The starting design is an antibody Fv directed at a DUF4183 domain-containing protein from Bacillus.

Target sequence: MALQLMKLALRVTPDVTVEPVSTKYFYVAPTDLDVAASPFAIDAGAFFNDSGNAVTLLDIPANSYVNLSINGVPQMNGMFSYLAGAAGTGNVTINLQPSDTPILAGTPIVLEPV

Starting design: VH: QVQLVQSGAEVKKPGASVKVSCKASGYTFTHYAMHWVRQAPGQGLEWMGYIEADDGDTKYHQNFKDRVTMTRDTSISTAYMELSRLRSDDTAVYYCARLSGPKGVKSHFVYWGQGTTVTVSS VL: DIVMSQSPSSLSASVGDRVTITCKSSQSLSNNRYSNNFLAWYQQKPGKSPKLLIYWASYLQSGVPDRFSGSGSGTDFTLTISSLQPEDFATYYCQQFSDGYTFGQGTKLEIK

Predicted starting complex, target first:
Amino acid sequence: MALQLMKLALRVTPDVTVEPVSTKYFYVAPTDLDVAASPFAIDAGAFFNDSGNAVTLLDIPANSYVNLSINGVPQMNGMFSYLAGAAGTGNVTINLQPSDTPILAGTPIVLEPV
Amino acid sequence: QVQLVQSGAEVKKPGASVKVSCKASGYTFTHYAMHWVRQAPGQGLEWMGYIEADDGDTKYHQNFKDRVTMTRDTSISTAYMELSRLRSDDTAVYYCARLSGPKGVKSHFVYWGQGTTVTVSS
Amino acid sequence: DIVMSQSPSSLSASVGDRVTITCKSSQSLSNNRYSNNFLAWYQQKPGKSPKLLIYWASYLQSGVPDRFSGSGSGTDFTLTISSLQPEDFATYYCQQFSDGYTFGQGTKLEIK
């Protein structure tokens, strides 16, 4: 009598769908934001989403890569910091350097976790 | 050149309401929220809430939300704070204050009104 | 609410003294890297409105003498006056602006 290896004889082919999730958060400066008033801590509740609806939560998953753009121009990671969270708690903070020009009124600021 | 000028002192009885005004000048009124802070005699500062000058949206501290109403009139750059059902412990100086940052920016208080003394006594 | 606790409640000092006032918060006031702390210091004299001294824990407001300085991060913060002047006798408040707005109970600085 020969012993046999008893194992589960099952082949699983998972149904994997790759659905890219892109969430963008938009803030528009209502007045010039200059070096004298830096840093600028934009509250989570001041952002709008891709549908133009007010945001109650900055949802920034752990380990996500975060892009910030000002007037469509990507910013270096040292230019800004962030804290995920609800209105009142979460924020995006921009640190202008002394040599930086102001962020002019009407300039879109976009946060994009990827 | 930013100025916040408040209405004069008020004496009220318990159960009444008071409405304090704060006229702003030297900046674009609709770009900033107006905050209200009070200080009871010999006590510290207590934040009450704010109103967004552009759309009139408000946020009240939990301690005041059932008694406080904040409004504004953008045509005269004036914010108002009304406190109803007054009690003797509402006796305080009431300040309007503006942050350094515009709507949506968390920041610190740079400009303060001169204060309005509200006395609640029977 | 984030509770702000100041120490001491009152302090007597002489002109020329170095004074230190501490402020502790019930929660961290820092962003993700401790580079920005949501804390301000105000001076208030009797019958007057508060005056901003320090913002973002350590930034000196324009027009404030450089004998005033702020330090600390996270939950522990300090206001320092390096050499007291006669005009510095007042009440001092710390204030957080991380989640809502909360003031410390105040520290009264009196002439000795």

All structures here are predictions, and every change in binding is a model's assessment of them rather than a measurement. Residues are numbered sequentially along each chain.

The third heavy-chain loop lies against a target strand, where heavy G104 and K106 form backbone hydrogen bonds with target D43 and A41, respectively. Heavy V105 meets target F40, while heavy H31 and P102 rest against the target loop around P30. Light F38, W56 and Y59 together cover target P39 and A41, and light N31 hydrogen-bonds to target S81, N91 and T93.

## Trial 1: light 56

With light W56→V, the design is predicted to bind more weakly than the start. The tryptophan spans target P39 and A41, whereas valine reaches only the proline, and heavy K106 also loses its salt bridge to target D43. A broad ring probably covers this nonpolar patch better than a short branched chain. The starting design remains the running best.

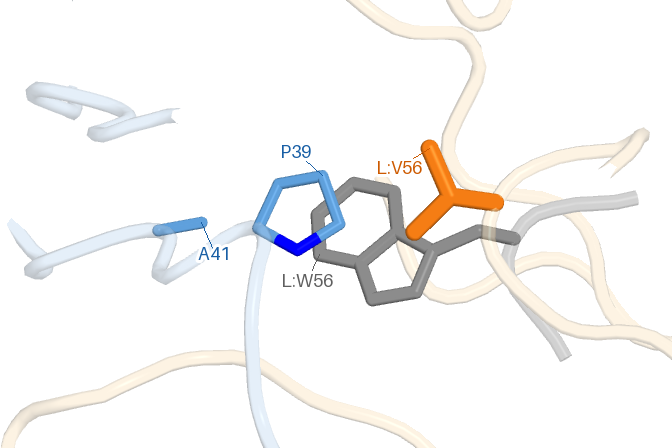
Light W56→V beside target P39 and A41, with the old side chain gray, the new one orange and target residues blue. These views use one predicted model apiece and draw its polar contacts as dashes; some don't hold up in repeat predictions, and the text doesn't count them.

## Trial 2: heavy 106 and light 33

Heavy K106→I with light R33→K is predicted to be tolerated, scoring about level with the start, and is not kept. Isoleucine gives up the lysine's salt bridge to target D43 and hydrogen bonds to the target G88 and T89 backbone, but retains the backbone bond to target A41 and the surrounding packing. Light 33 has no steady contact either way. The lysine's polar bonds may do little more than repay the cost of removing water from its charge.

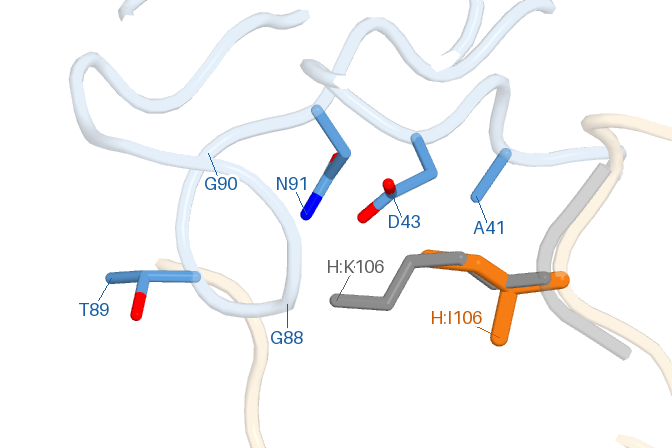
Heavy K106→I near target A41, D43, G88 and T89.

## Trial 3: light 38 and 99

Light F38→S together with light D99→S scores below the running best. The phenylalanine lies against target A41 and N91, and the aspartate hydrogen-bonds to target T89; neither serine holds a steady contact. The salt bridge from heavy K106 disappears too. Losing the ring is a plausible cause, though this trial cannot separate the mutations.

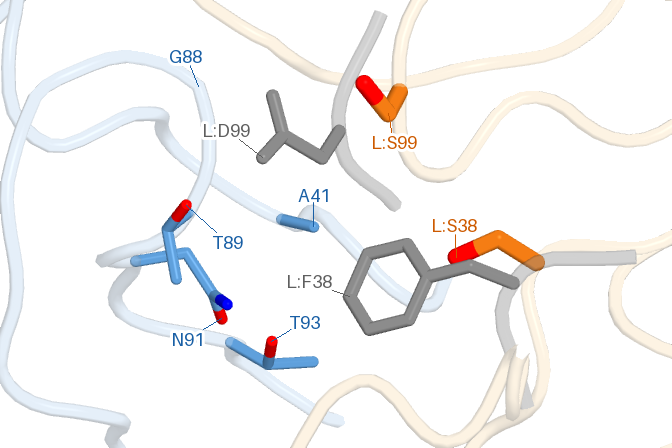
Light F38→S and D99→S with target A41, T89 and N91.

## Trial 4: heavy 101 and 106, light 33

The combination of heavy G101→Q, heavy K106→I and light R33→K is predicted to bind more tightly and becomes the running best. Where glycine has no steady contact, glutamine hydrogen-bonds to the backbone of target A37 and leans on target F40. Since the other two mutations are neutral in trial 2, the gain points to glutamine, whose methylene groups can meet an aromatic ring while its amide reaches the main chain.

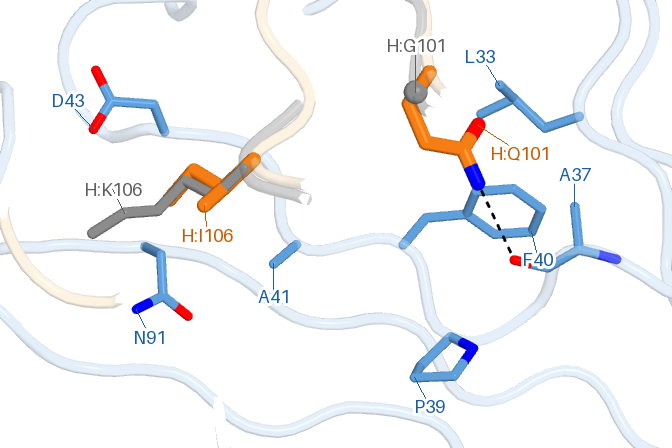
Heavy G101→Q and K106→I with target A37, F40, A41 and D43.

## Trial 5: heavy 105, light 36 and 59

Heavy V105→T, light N36→T and light Y59→L are together predicted to be severely damaging. Heavy 105 keeps target F40 but loses target Y27, which valine touches in the running best. Light 36 stays against target P39, while leucine at light 59 only grazes that proline. A hydroxyl among aromatic rings and the loss of a ring against proline could each contribute.

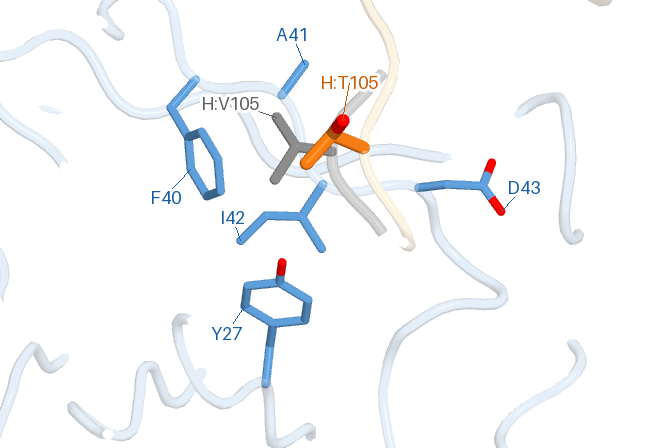
Heavy V105→T among target Y27, F40 and I42.

## Trial 6: light 38

On its own, light F38→I is inferior by the score. Phenylalanine reaches target A41, but isoleucine finds no lasting partner, and heavy Q101 moves its hydrogen bond from target A37 to target D34. Hydrophobic character alone seems insufficient: the small alanine may be accessible only to a side chain with the ring's reach and shape.

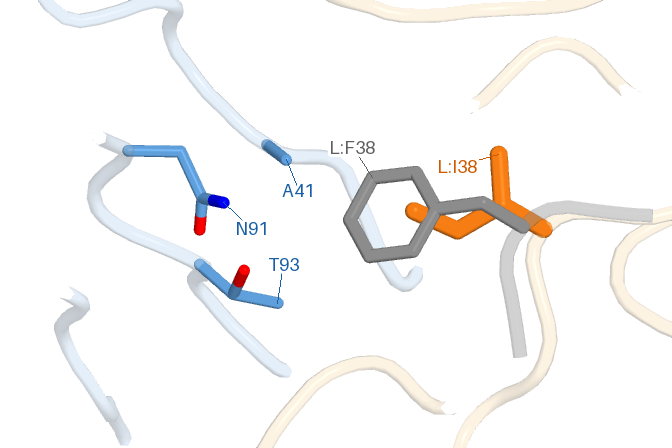
Light F38→I near target A41, N91 and T93.

## Trial 7: heavy 102, light 31 and 56

A design carrying heavy P102→I, light N31→V and light W56→M scores far below the running best. Beforehand, the proline touches target P30 and L33, the asparagine hydrogen-bonds to target S81 and N91, and the tryptophan covers target P39 and A41. The variant cannot be placed reliably on the target, so there are no new contacts to interpret and no single mutation to blame.

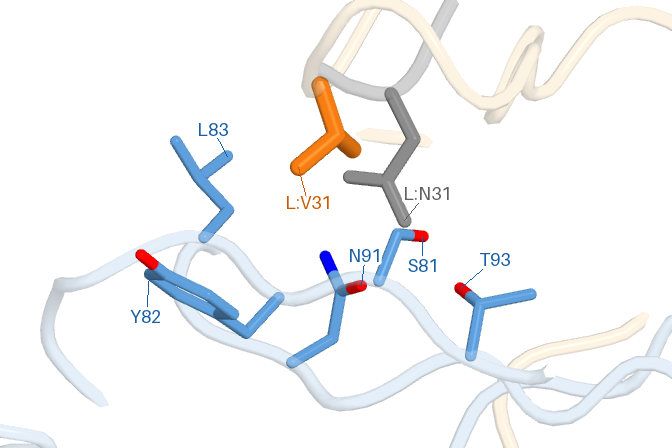
Light N31→V with target S81, Y82 and N91.

## Trial 8: heavy 31 and light 99

Pairing heavy H31→V with light D99→S is predicted to boost binding, and both are carried forward. Valine sits against target P30 and T31 as histidine does, and heavy P102 gains contact with that threonine. Light 99 only brushes the target loop at G88, before and after. The contacts explain little, though a compact nonpolar group beside proline or the removal of an underused charge might help.

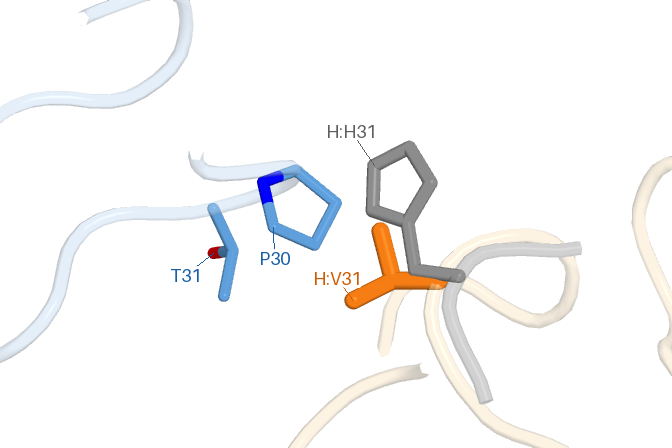
Heavy H31→V beside target P30 and T31.

## Trial 9: light 34

Light Y34→G is predicted to diminish binding. Tyrosine rests on target S81, whereas glycine makes no steady contact; light N31 engages that serine instead, and heavy V31 loses target P30. The cost could come from the missing contact or from the extra flexibility glycine gives a loop.

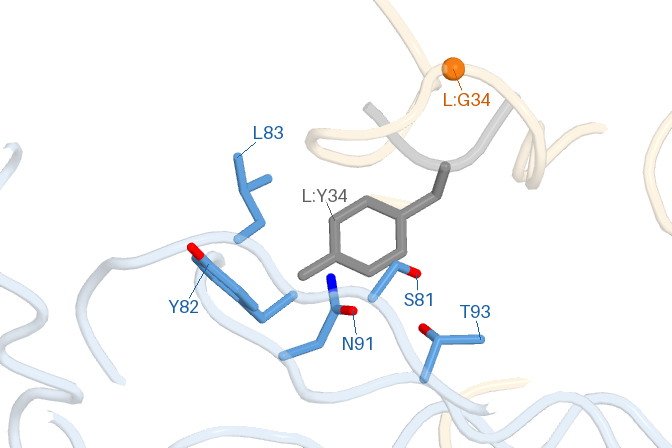
Light Y34→G near target S81, Y82 and L83.

## Trial 10: light 33

Light K33→M leaves predicted binding essentially unchanged, so lysine stays. The lysine skims target Y82, while methionine settles against target S81. A nonpolar chain probably gains little from covering a small polar residue.

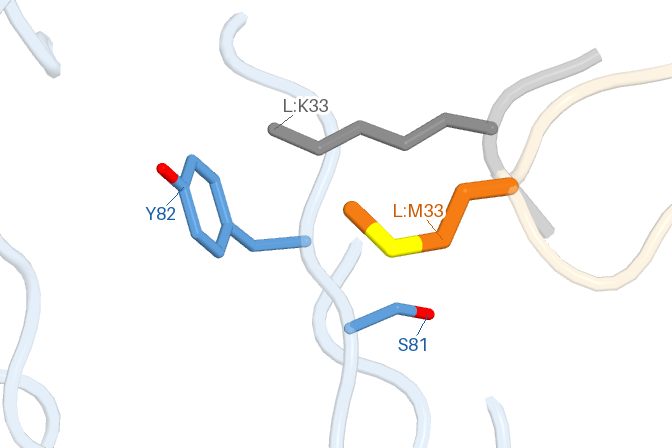
Light K33→M beside target S81 and Y82.

## Trial 11: heavy 104, light 34 and 99

With heavy G104→S, light Y34→L and light S99→R, the design is predicted to bind much more weakly. Serine preserves the backbone bond to target D43, leucine extends the contact at target S81 to F80 and T93, and arginine scarcely meets the target. Heavy K103, however, loses its backbone hydrogen bond to target Y27. Replacing the adjacent glycine may strain the heavy loop, but that effect is not isolated.

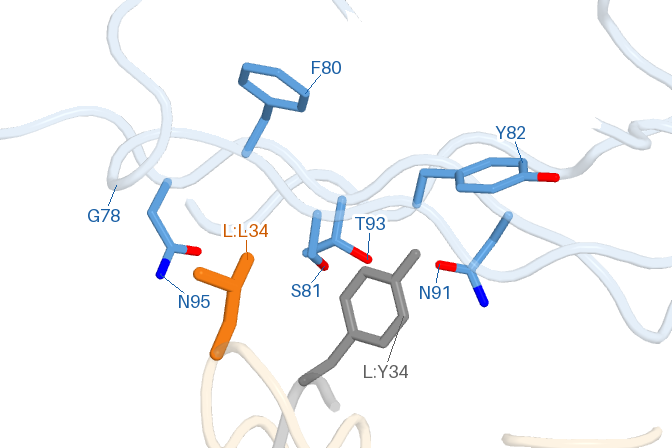
Light Y34→L with target F80, S81 and T93.

## Trial 12: light 34

Light Y34→E scores on a par with the running best and is not adopted. Like glycine in trial 9, glutamate loses the contact with target S81, and similar rearrangements follow elsewhere. That contact therefore looks dispensable, which makes loop flexibility the likelier explanation for the glycine result.

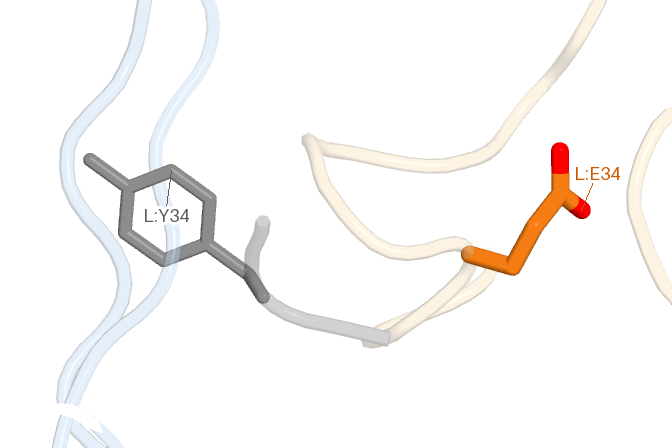
Light Y34→E, with the old binder laid onto the new pose and no target residue near enough to draw.

## Trial 13: heavy 105, light 34 and 36

Heavy V105→N, light Y34→L and light N36→V yield a design far inferior by the score. Asparagine at heavy 105 leaves target F40, instead touching target A41 and hydrogen-bonding to target Y27. Leucine again spreads over target F80, S81 and T93, and light 36 remains marginal. A polar group at heavy 105 is suspect, as in trial 5, but the leucine also appears in the steep drop of trial 11.

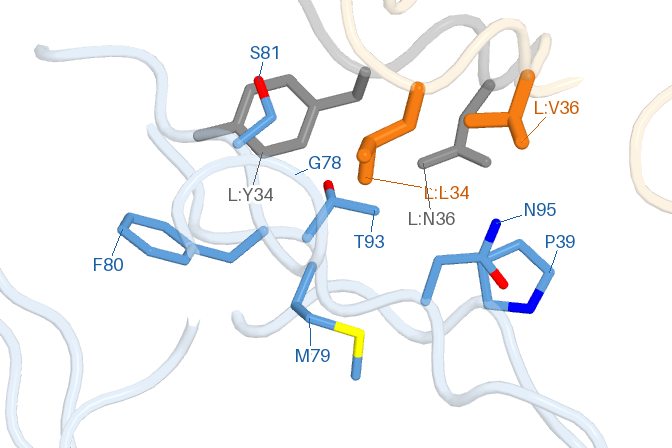
Light Y34→L and N36→V near target P39, F80, S81 and N95, with the old binder laid onto the new pose.

## Trial 14: light 98

Light S98→T is predicted to be tolerated, without a gain, and serine is retained. Both residues make only glancing contact with target G88, so the added methyl group apparently has little to bury itself against.

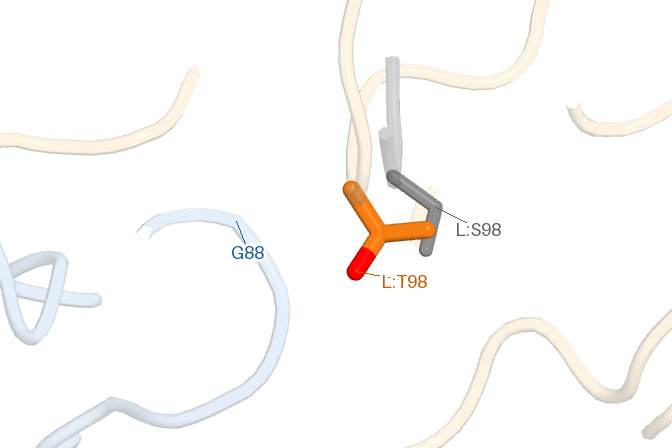
Light S98→T beside target G88.

## Trial 15: heavy 31, 105 and 106

Together, heavy V31→F, V105→I and I106→T score below the running best. Phenylalanine keeps target T31 but loses P30. Isoleucine at heavy 105 adds target L33 and A41 to its contact with F40, while threonine at heavy 106 keeps the backbone bond but no longer nestles against target A41 and D43. Losses at the other positions may mask any benefit at heavy 105.

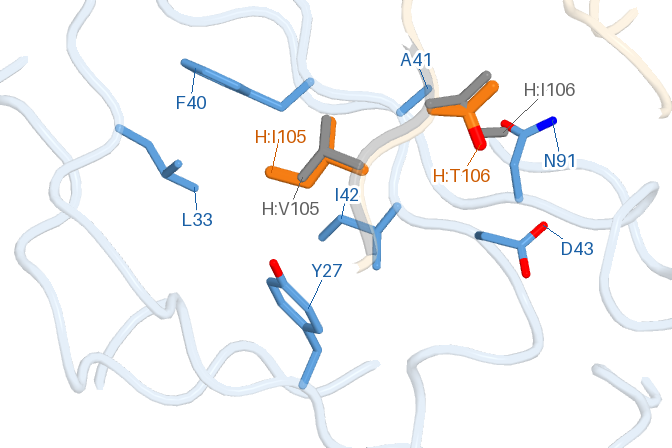
Heavy V105→I and I106→T with target L33, F40, A41 and D43.

## Trial 16: heavy 105

Heavy V105→L is predicted to be advantageous and joins the running best. Valine touches only target F40, whereas leucine reaches into the cluster of target Y27, L33, F40 and I42. Heavy Q101 gains a hydrogen bond to the target P39 backbone, although heavy V31 and P102 shed some contact. Leucine branches farther from the main chain than valine and probably fills this hydrophobic hollow more completely.

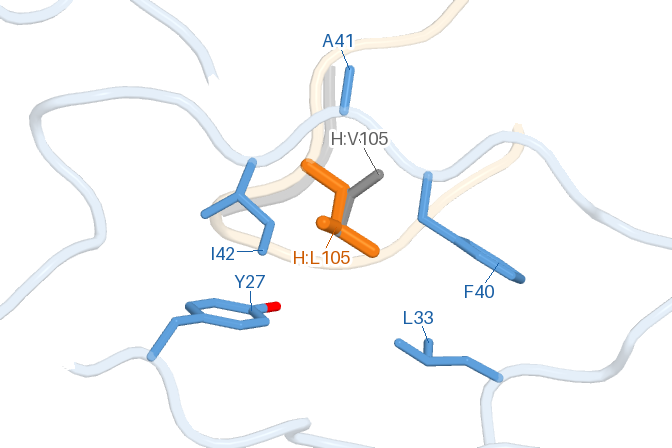
Heavy V105→L among target Y27, L33, F40 and I42.

## Trial 17: light 31, 36 and 38

Light N31→Y, N36→R and F38→T are jointly predicted to diminish binding. Tyrosine lies against target A41 and N91 but lacks the asparagine's hydrogen bonds to target S81 and N91. Arginine keeps target P39 without the bond to target N95, and threonine loses the ring's contact with target A41. The pose shifts, and light W56 and Y59 come off target P39, suggesting that these light-chain contacts depend on one another.

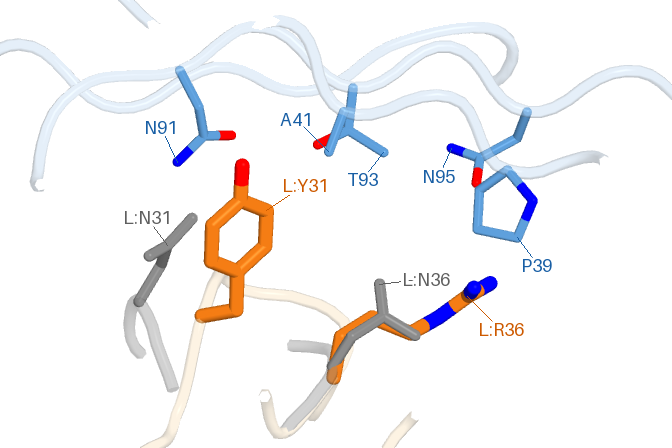
Light N31→Y and N36→R near target P39, A41, N91 and N95, with the old binder laid onto the new pose.

## The resulting design and its interface

The overall best is the design from trial 16, which is predicted to bind far more tightly than the start. It carries heavy H31→V, G101→Q, V105→L and K106→I, with light R33→K and D99→S.

Final design: VH: QVQLVQSGAEVKKPGASVKVSCKASGYTFTVYAMHWVRQAPGQGLEWMGYIEADDGDTKYHQNFKDRVTMTRDTSISTAYMELSRLRSDDTAVYYCARLSQPKGLISHFVYWGQGTTVTVSS VL: DIVMSQSPSSLSASVGDRVTITCKSSQSLSNNKYSNNFLAWYQQKPGKSPKLLIYWASYLQSGVPDRFSGSGSGTDFTLTISSLQPEDFATYYCQQFSSGYTFGQGTKLEIK

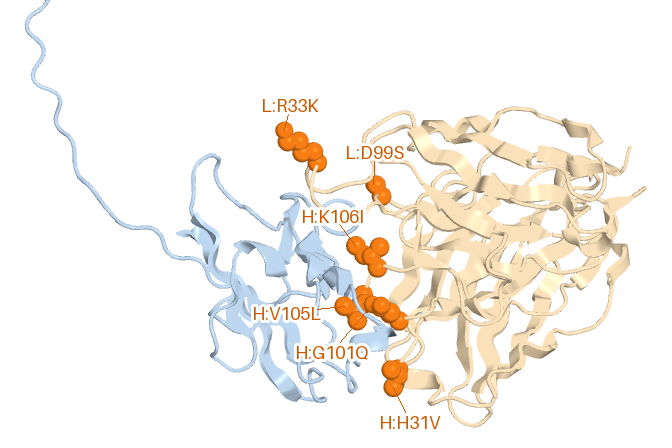
The whole final complex, with the target pale blue, the binder pale orange and side chains that differ from the start as orange spheres.

The predictions favor a heavy loop that pairs its backbone with target A41 and D43 and fills the space around target F40. The clearest gains come from leucine at heavy 105, within the hydrophobic cluster, and glutamine at heavy 101, reaching the backbone of target A37 and P39. Heavy 106 accepts lysine or isoleucine, so a salt bridge there appears optional. Valine at heavy 31 and serine at light 99 are supported only as a pair.

On the light chain, the predictions favor aromatic rings at 38 and 56 over target A41 and P39, while light 33 and 98 tolerate the substitutions tried. They argue against smaller aliphatic replacements for those rings and against glycine at light 34. Less certainly, because the evidence comes from combined mutations, they favor keeping heavy P102 and G104 and light N31, N36 and Y59, and avoiding polar side chains at heavy 105.